Designing a minibinder against 5-formyltetrahydrofolate cyclo-ligase

The target is 5-formyltetrahydrofolate cyclo-ligase from Alphaproteobacteria.

Target sequence: MGMNLQNISDKKKSLRKTAIQERELTSKYKRDKFATKLVNISHHYLSDGAIIAGYYPIKTELDIMPLMKHLSIVGHKILLPCITDSKILEFRDWDINKAILTQNIYAIPEPIEGQLLIPDYVYVPALLYDKNKYRLGYGGGFYDATIDYYRKNFSTKFIGVCYPANIKNNIYHEKHDQKVDFVIDLGKKYIID

Starting binder: MELTEEEKELLEDIEEFADYAESFGKRQAKLLNSGLSKEEKAEKISEGLELFIFIFIVLFVQR

Backbone model:
């Protein structure tokens, strides 16, 4: 008899707990270093002038802010995700130096001004990624719904980012779980595609 | 001669920073030679320098 939905849910809960514990062991120096590595690798895969959506890092998430600053400096338009009633994220233009952010119902900062745009690339945070490009997120299901919608309607590419320790060979996935398009492996300086 | 893991990591950081610095230098030179106003040049050059300094500090000073 194969694994049922309850067993998958229990294994996912255990994996989240372990990933959170591992993430808490990452020193500030290591976190900052991975932030700089993310900047350095970005020119290998981003097209000139692309519209890029990041995320506002919370808690122990990989700090994407140095990258977002770099992308703004080199001329990319930068977006942040905004929650909607439909669970499909929208993305607003964000001036990283000047724009005001307000916390949404999940206490995550999001822009209240700026034009809604369709990104060319979206950086997707997660607790874990696997070698097949599935992720285990904090919850909510927003990125699964968003990836499904954008992939069907636009040419947006989704870029998985997490700490190298959080990249696993295989994690459990369900029928509705969505792969990202590639995962950045900051520990090995290459892209899982 | 055998390098320690710390020495290997430092060499990798030097190589990565060299690539970044080359790109940075080209961007700063382009800004200096652009048709932007004096104020716009100063602002954009300063933004780039702040990020450059942050990366240098993380890779070489915070170790």
């Amino acid at each position: 008899m194969g694994m049922n939905l309850q067993n998958i849910s229990d294994k996912k809960k255990s994996l989240r707990k372990t990933a959170i514990q591992e993430r808490e062991l990452t020193s500030k120096y290591k976190r900052d270093k991975f932030a700089t590595k993310l900047v350095n690798i970005s020119h290998h895969y981003l097209s000139d002038g692309a519209i890029i959506a990041g995320y506002y890092p919370i808690k122990t998430e990989l700090d994407i802010m140095p990258l977002m600053k770099h992308l703004s400096i080199v001329g990319h338009k930068i977006l942040l995700p905004c929650i909607t009633d439909s669970k499909i994220l929208e993305f607003r233009d964000w001036d990283i130096n000047k724009a005001i952010l307000t916390q949404n119902i999940y206490a995550i900062p999001e822009p209240i001004e700026g034009q809604l745009l369709i990104p060319d690339y979206v950086y997707v945070p997660a607790l874990l990624y696997d070698k097949n490009k599935y992720r285990l997120g904090y919850g909510g299901g927003f990125y699964d719904a968003t990836i499904d919608y954008y992939r069907k309607n636009f040419s947006t590419k989704f870029i998985g980012v997490c700490y190298p320790a959080n990249i696993k060979n295989n994690i459990y996935h369900e029928k509705h779980d969505q792969k990202v398009d590639f995962v950045i492996d900051l520990g090995k300086k290459y892209i899982i595609d | 001669m055998e390098l320690t893991e710390e020495e290997k990591e430092l060499l990798e950081d030097i190589e990565e920073f060299a690539d970044y610095a080359e790109s940075f230098g080209k961007r700063q030179a382009k800004l200096l030679n652009s048709g932007l106003s004096k104020e716009e040049k100063a602002e954009k050059i300063s933004e780039g320098l702040e990020l450059f300094i942050f990366i240098f500090i993380v890779l070489f000073v915070q170790r």

Every structure and binding outcome here comes from calculation, not experiment.

The first candidate makes the binder substitution Asp19→Glu, at a helix 1 position with no steady target contact. Predicted binding is essentially unchanged, and the starting design remains the baseline. The longer side chain only grazes the target's His43, probably too lightly to matter.

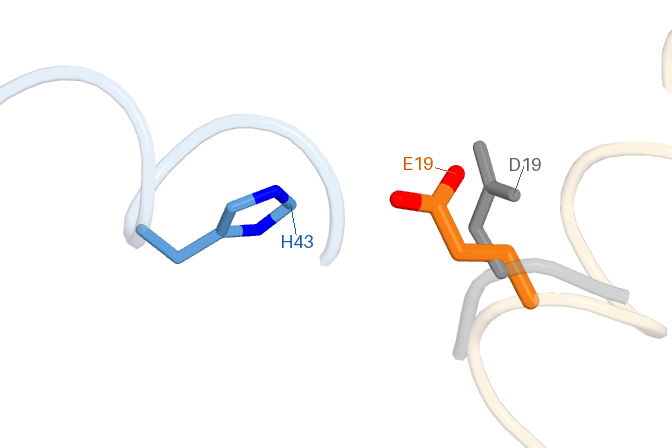
Asp19→Glu near target His43, with the old side chain gray, the new one orange and the target residue blue. The close-ups each come from a single predicted structure, whose polar contacts are dashed; only those that persist from model to model count as bonds in the text.

Ile55→Val/Gln62→Arg alters a helix 2 residue resting on target Thr36 and a loop residue lying against target Tyr29. The calculation disfavors the pair. Val55 still meets Thr36, while Arg62 forms a salt bridge with target Asp32 but approaches target Lys28. Charge repulsion or the smaller valine could be responsible.

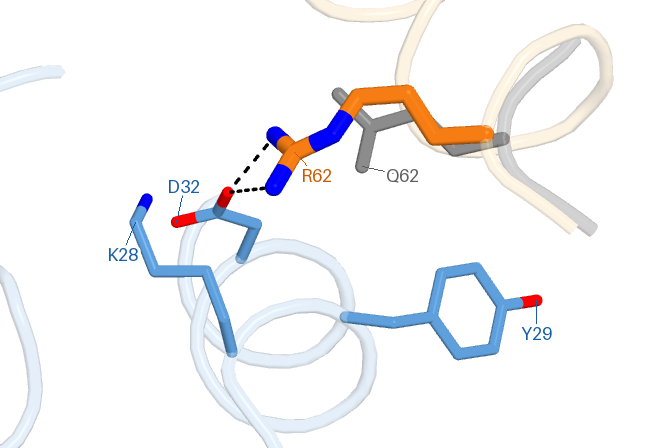
Gln62→Arg with target Lys28, Tyr29 and Asp32.

Arg27→Ile replaces a helix 1 residue that leans on target Val74. This is predicted to strengthen binding and becomes the baseline. Ile27 keeps the contact, and a compact hydrocarbon plausibly suits valine better than a flexible, charged chain does. Elsewhere, binder Glu43 gains a hydrogen bond to target Asn97, and binder Lys44 one to the backbone of target Ser72.

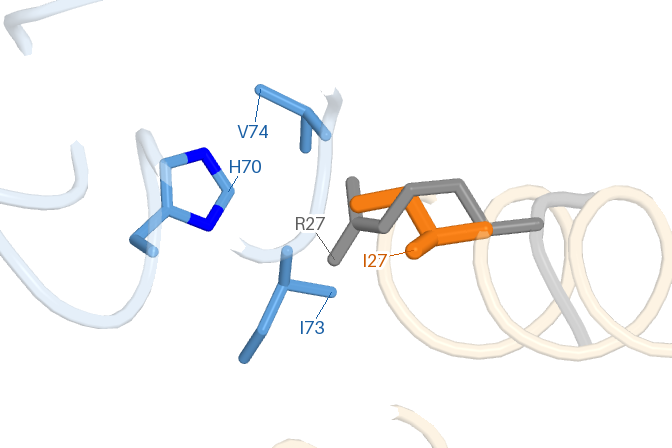
Arg27→Ile with target His70, Ile73 and Val74.

Ile27→Glu/Phe54→Gln changes that same partner of Val74, along with a helix 2 ring covering target Asp32, Thr36 and Pro66. The calculation shows no clear preference, so the baseline stands. Glu27 still touches Val74, but Gln54 has no lasting contact, and binder Glu43 loses its hydrogen bond. New packing of binder Ile55 against target Val39 may compensate, though the contacts do not fully explain the tolerance.

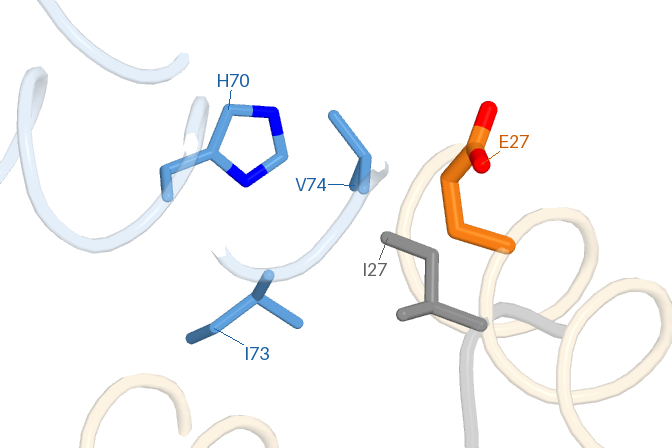
Ile27→Glu with target His70, Ile73 and Val74.

Next comes Glu16→Asp/Glu47→Gln. Glu16, in helix 1, forms salt bridges with target Lys37 and Lys189; Glu47, in helix 2, rests on target Ile73 and hydrogen-bonds to target Asn97. The pair is expected to help, and both substitutions are kept. Asp16 retains the Lys189 bridge, and Gln47 holds both partners without a charge. Neither gains a contact, so the source of the benefit is unclear.

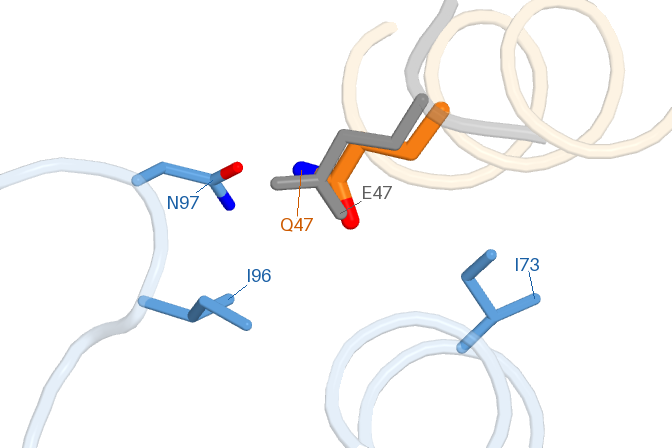
Glu47→Gln with target Ile73, Ile96 and Asn97.

In Asp19→Tyr/Leu51→Gln, the outgoing aspartate now hydrogen-bonds to target His44, and the helix 2 leucine sits against target Pro66 and His70. This candidate is predicted to weaken binding greatly. Tyr19 lies against target Asn40 and His43, while Gln51 touches His70 and hydrogen-bonds to the Pro66 backbone. Burying a polar amide in leucine's place may be costly, despite new salt bridges elsewhere, but the tyrosine could share the blame.

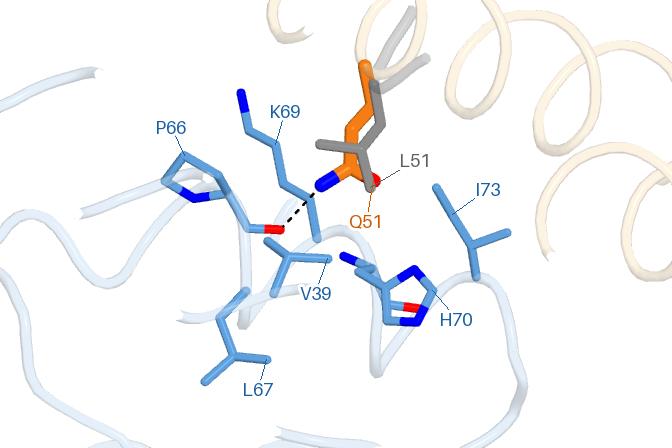
Leu51→Gln amid target residues including Pro66, His70 and Ile73.

Asp16→Tyr/Arg63→Met replaces the acid paired with target Lys189 and a terminal arginine close to the like-charged target Lys33. The calculation strongly disfavors it. Tyr16 spreads over target Thr36, Lys37 and Asn40, hydrogen-bonding to the Thr36 backbone, and Met63 merely brushes target Tyr29. The added packing may not repay the lost salt bridge, although neither substitution is isolated.

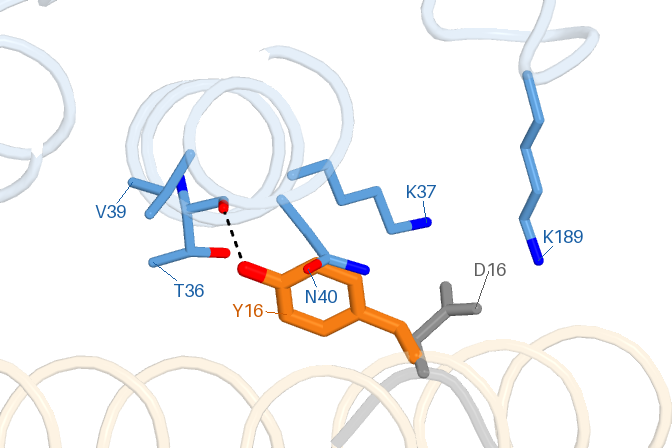
Asp16→Tyr with target Thr36, Lys37, Asn40 and Lys189.

Glu43→Arg reverses the charge of a helix 2 residue hydrogen-bonded to target Asn97. It is expected neither to help nor to hurt, and is not retained. Arg43 rests against Asn97 instead, suggesting that this hydrogen bond is dispensable.

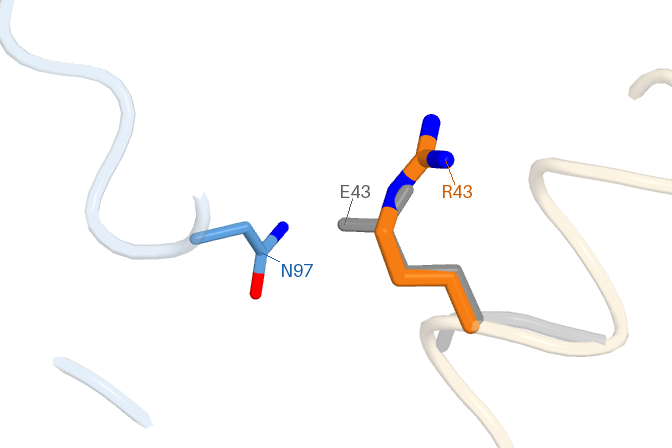
Glu43→Arg beside target Asn97.

Asp16→Leu changes the partner of target Lys189 on its own. Weaker binding is predicted. Leu16 lies along target Lys33 and Lys37, and its backbone hydrogen-bonds to target Asn40. Binder Glu12 also abandons Lys189 for Lys33, so the likely cost is leaving Lys189 without an acidic partner.

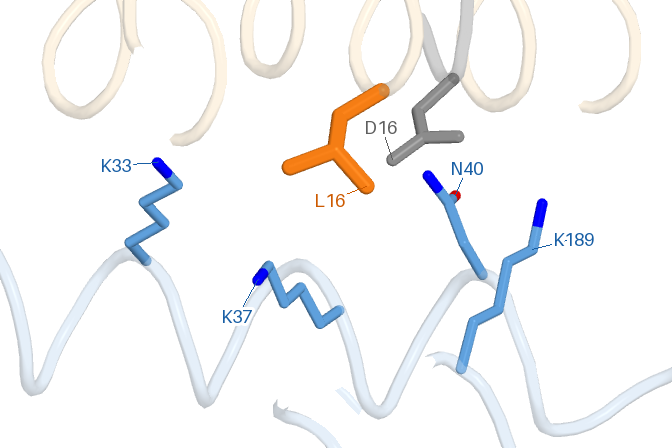
Asp16→Leu with target Lys33, Lys37, Asn40 and Lys189.

Asp16→Tyr/Ser23→His replaces the same bridging aspartate and a helix 1 serine hydrogen-bonded to target His43. The combination is expected to hurt. Tyr16 contacts target Lys37, Asn40 and the Thr36 backbone, while His23 trades the serine's hydrogen bond for packing on His43. The missing bridge to target Lys189 is again a plausible cause.

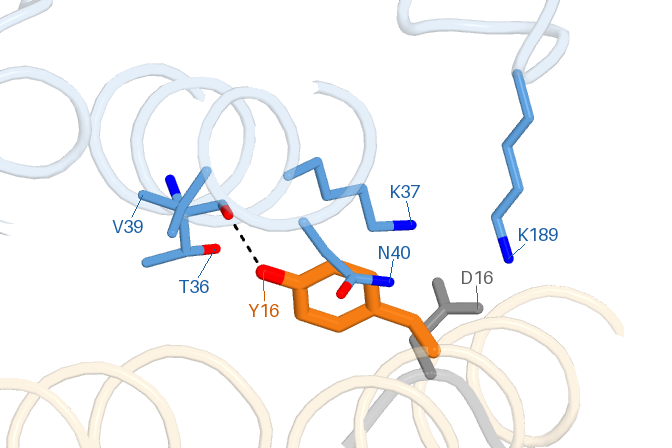
Asp16→Tyr with target Thr36, Lys37, Val39, Asn40 and Lys189.

Asp13→Asn/Asp19→Glu alters two helix 1 acids, the first paired with target Lys33 and the second hydrogen-bonded to target His44. Favored by the calculation, this candidate becomes the baseline. Asn13 hydrogen-bonds to target Tyr29 and Lys33, while Glu19 lies against target Asn40 and bridges to target Lys189. Binder Glu9 gains contact with Tyr29, and binder Glu12 switches from Lys189 to Lys33. Since Asp19→Glu alone makes little difference in the starting design, the gain probably depends on Asn13 or on the intervening substitutions.

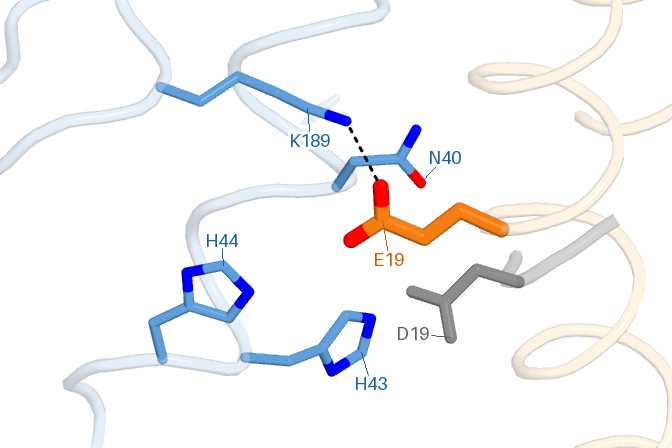
Asp19→Glu with target Asn40, His43, His44 and Lys189.

Ser23→Gly/Leu32→Ile changes the serine bonded to target His43 and a helix 1 leucine with no regular target partner. Predicted binding stays about level, and the baseline holds. Neither new residue steadily engages the target, which suggests that the serine's hydrogen bond contributes little.

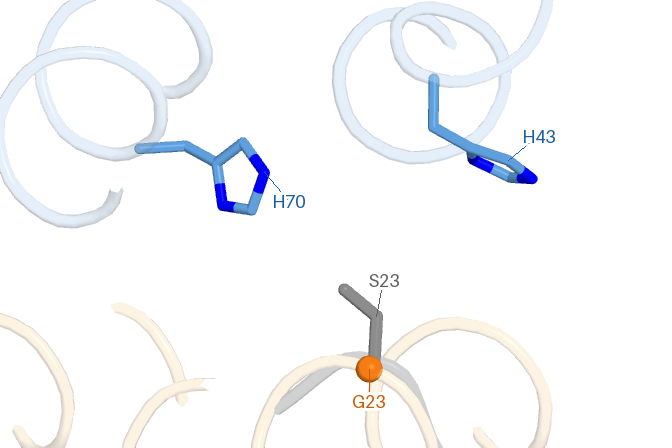
Ser23→Gly with target His43 and His70.

In Asp16→Leu/Ser23→His, the outgoing aspartate now bridges to target Lys37, and the serine still bonds to target His43. The calculation rates the pair about even with the baseline, which stays. Leu16 contacts target Lys33 and Lys37 and keeps a backbone hydrogen bond to target Asn40; His23 rests on His43. Leucine may be tolerated here because binder Glu19 now pairs with target Lys189, though His23 could also compensate.

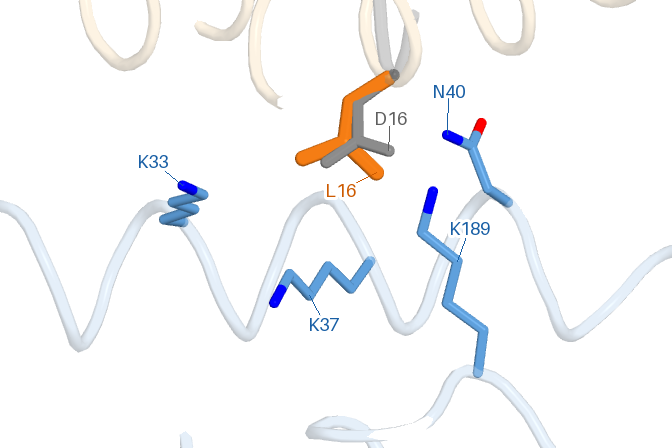
Asp16→Leu among target Lys33, Lys37, Asn40 and Lys189.

Tyr20→Thr/Gln62→Asn shortens two side chains. Tyr20, in helix 1, covers target Val39 and bonds through its backbone to target Asn40, while Gln62 now hydrogen-bonds to target Asp32. The pair is predicted to weaken binding. Thr20 bonds to Asn40 but leaves Val39, Asn62 only skims target Tyr29, and binder Phe54 loses touch with Asp32. Lost reach at either position could explain the result.

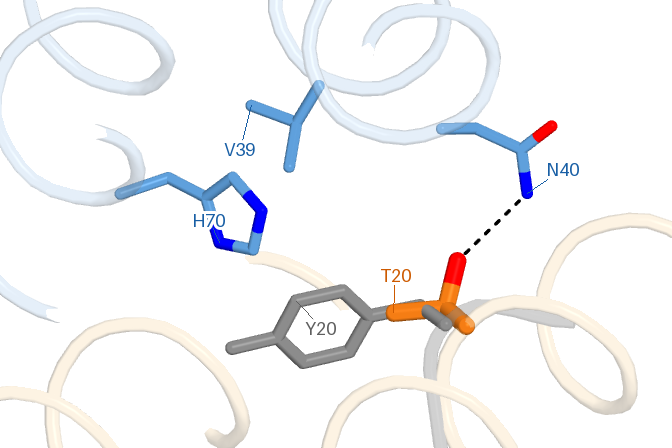
Tyr20→Thr with target Val39, Asn40 and His70.

Tyr20→Thr/Asn33→Glu replaces the same ring on target Val39, together with a helix 1 asparagine that has no steady target contact. The calculation disfavors this candidate. Thr20 again bonds to target Asn40, and binder Glu33 finds no partner. Both threonine candidates lose the packing against Val39, making that the likeliest cause.

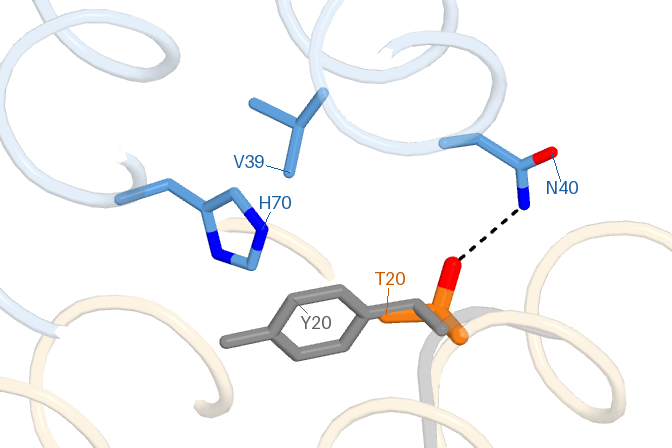
Tyr20→Thr beside target Val39, Asn40 and His70.

The best design overall carries Asp13→Asn/Glu16→Asp/Asp19→Glu/Arg27→Ile/Glu47→Gln. It is predicted to bind far better than the starting design, and its interface is modelled with confidence.

Final binder: MELTEEEKELLENIEDFAEYAESFGKIQAKLLNSGLSKEEKAEKISQGLELFIFIFIVLFVQR

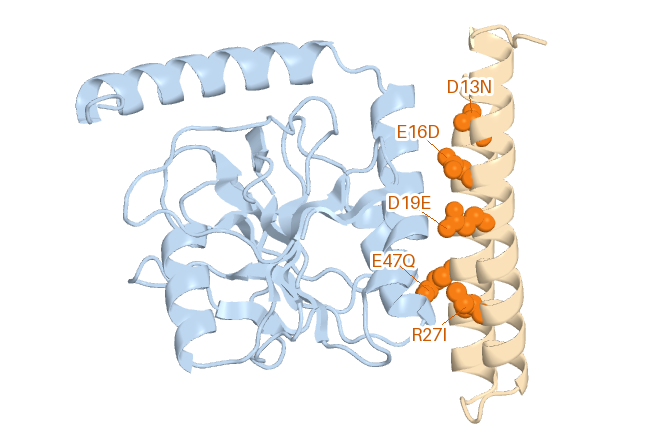
The final complex, with the target pale blue, the binder pale orange and side chains that differ from the start as orange spheres.

Against this target, the predictions favor acids along binder helix 1 facing the target's lysines: Glu9 and Glu12 at Lys33, Glu12 and Asp16 at Lys37, and Glu19 at Lys189. An acidic partner for Lys189 appears especially useful, while neutral Asn serves at binder position 13. The favored design also has nonpolar contacts, with an aromatic ring at binder position 20 on target Val39, isoleucine at 27 on target Val74, and leucine at 51 on target Pro66 and His70. Binder Ile55 and Val58 add packing along the target helix bearing Asp32 and Thr36, and glutamines at binder positions 47 and 62 hydrogen-bond to target Asn97 and Asp32, respectively.

Binder positions 23, 32, 43 and 54 appear to tolerate the substitutions tried. The predictions argue against removing the acid at 16 when no other acid takes over target Lys189, and against shrinking binder Tyr20 to threonine. On the less certain evidence of single paired candidates, they also discourage a polar residue at 51 combined with tyrosine at 19, and arginine or asparagine at 62.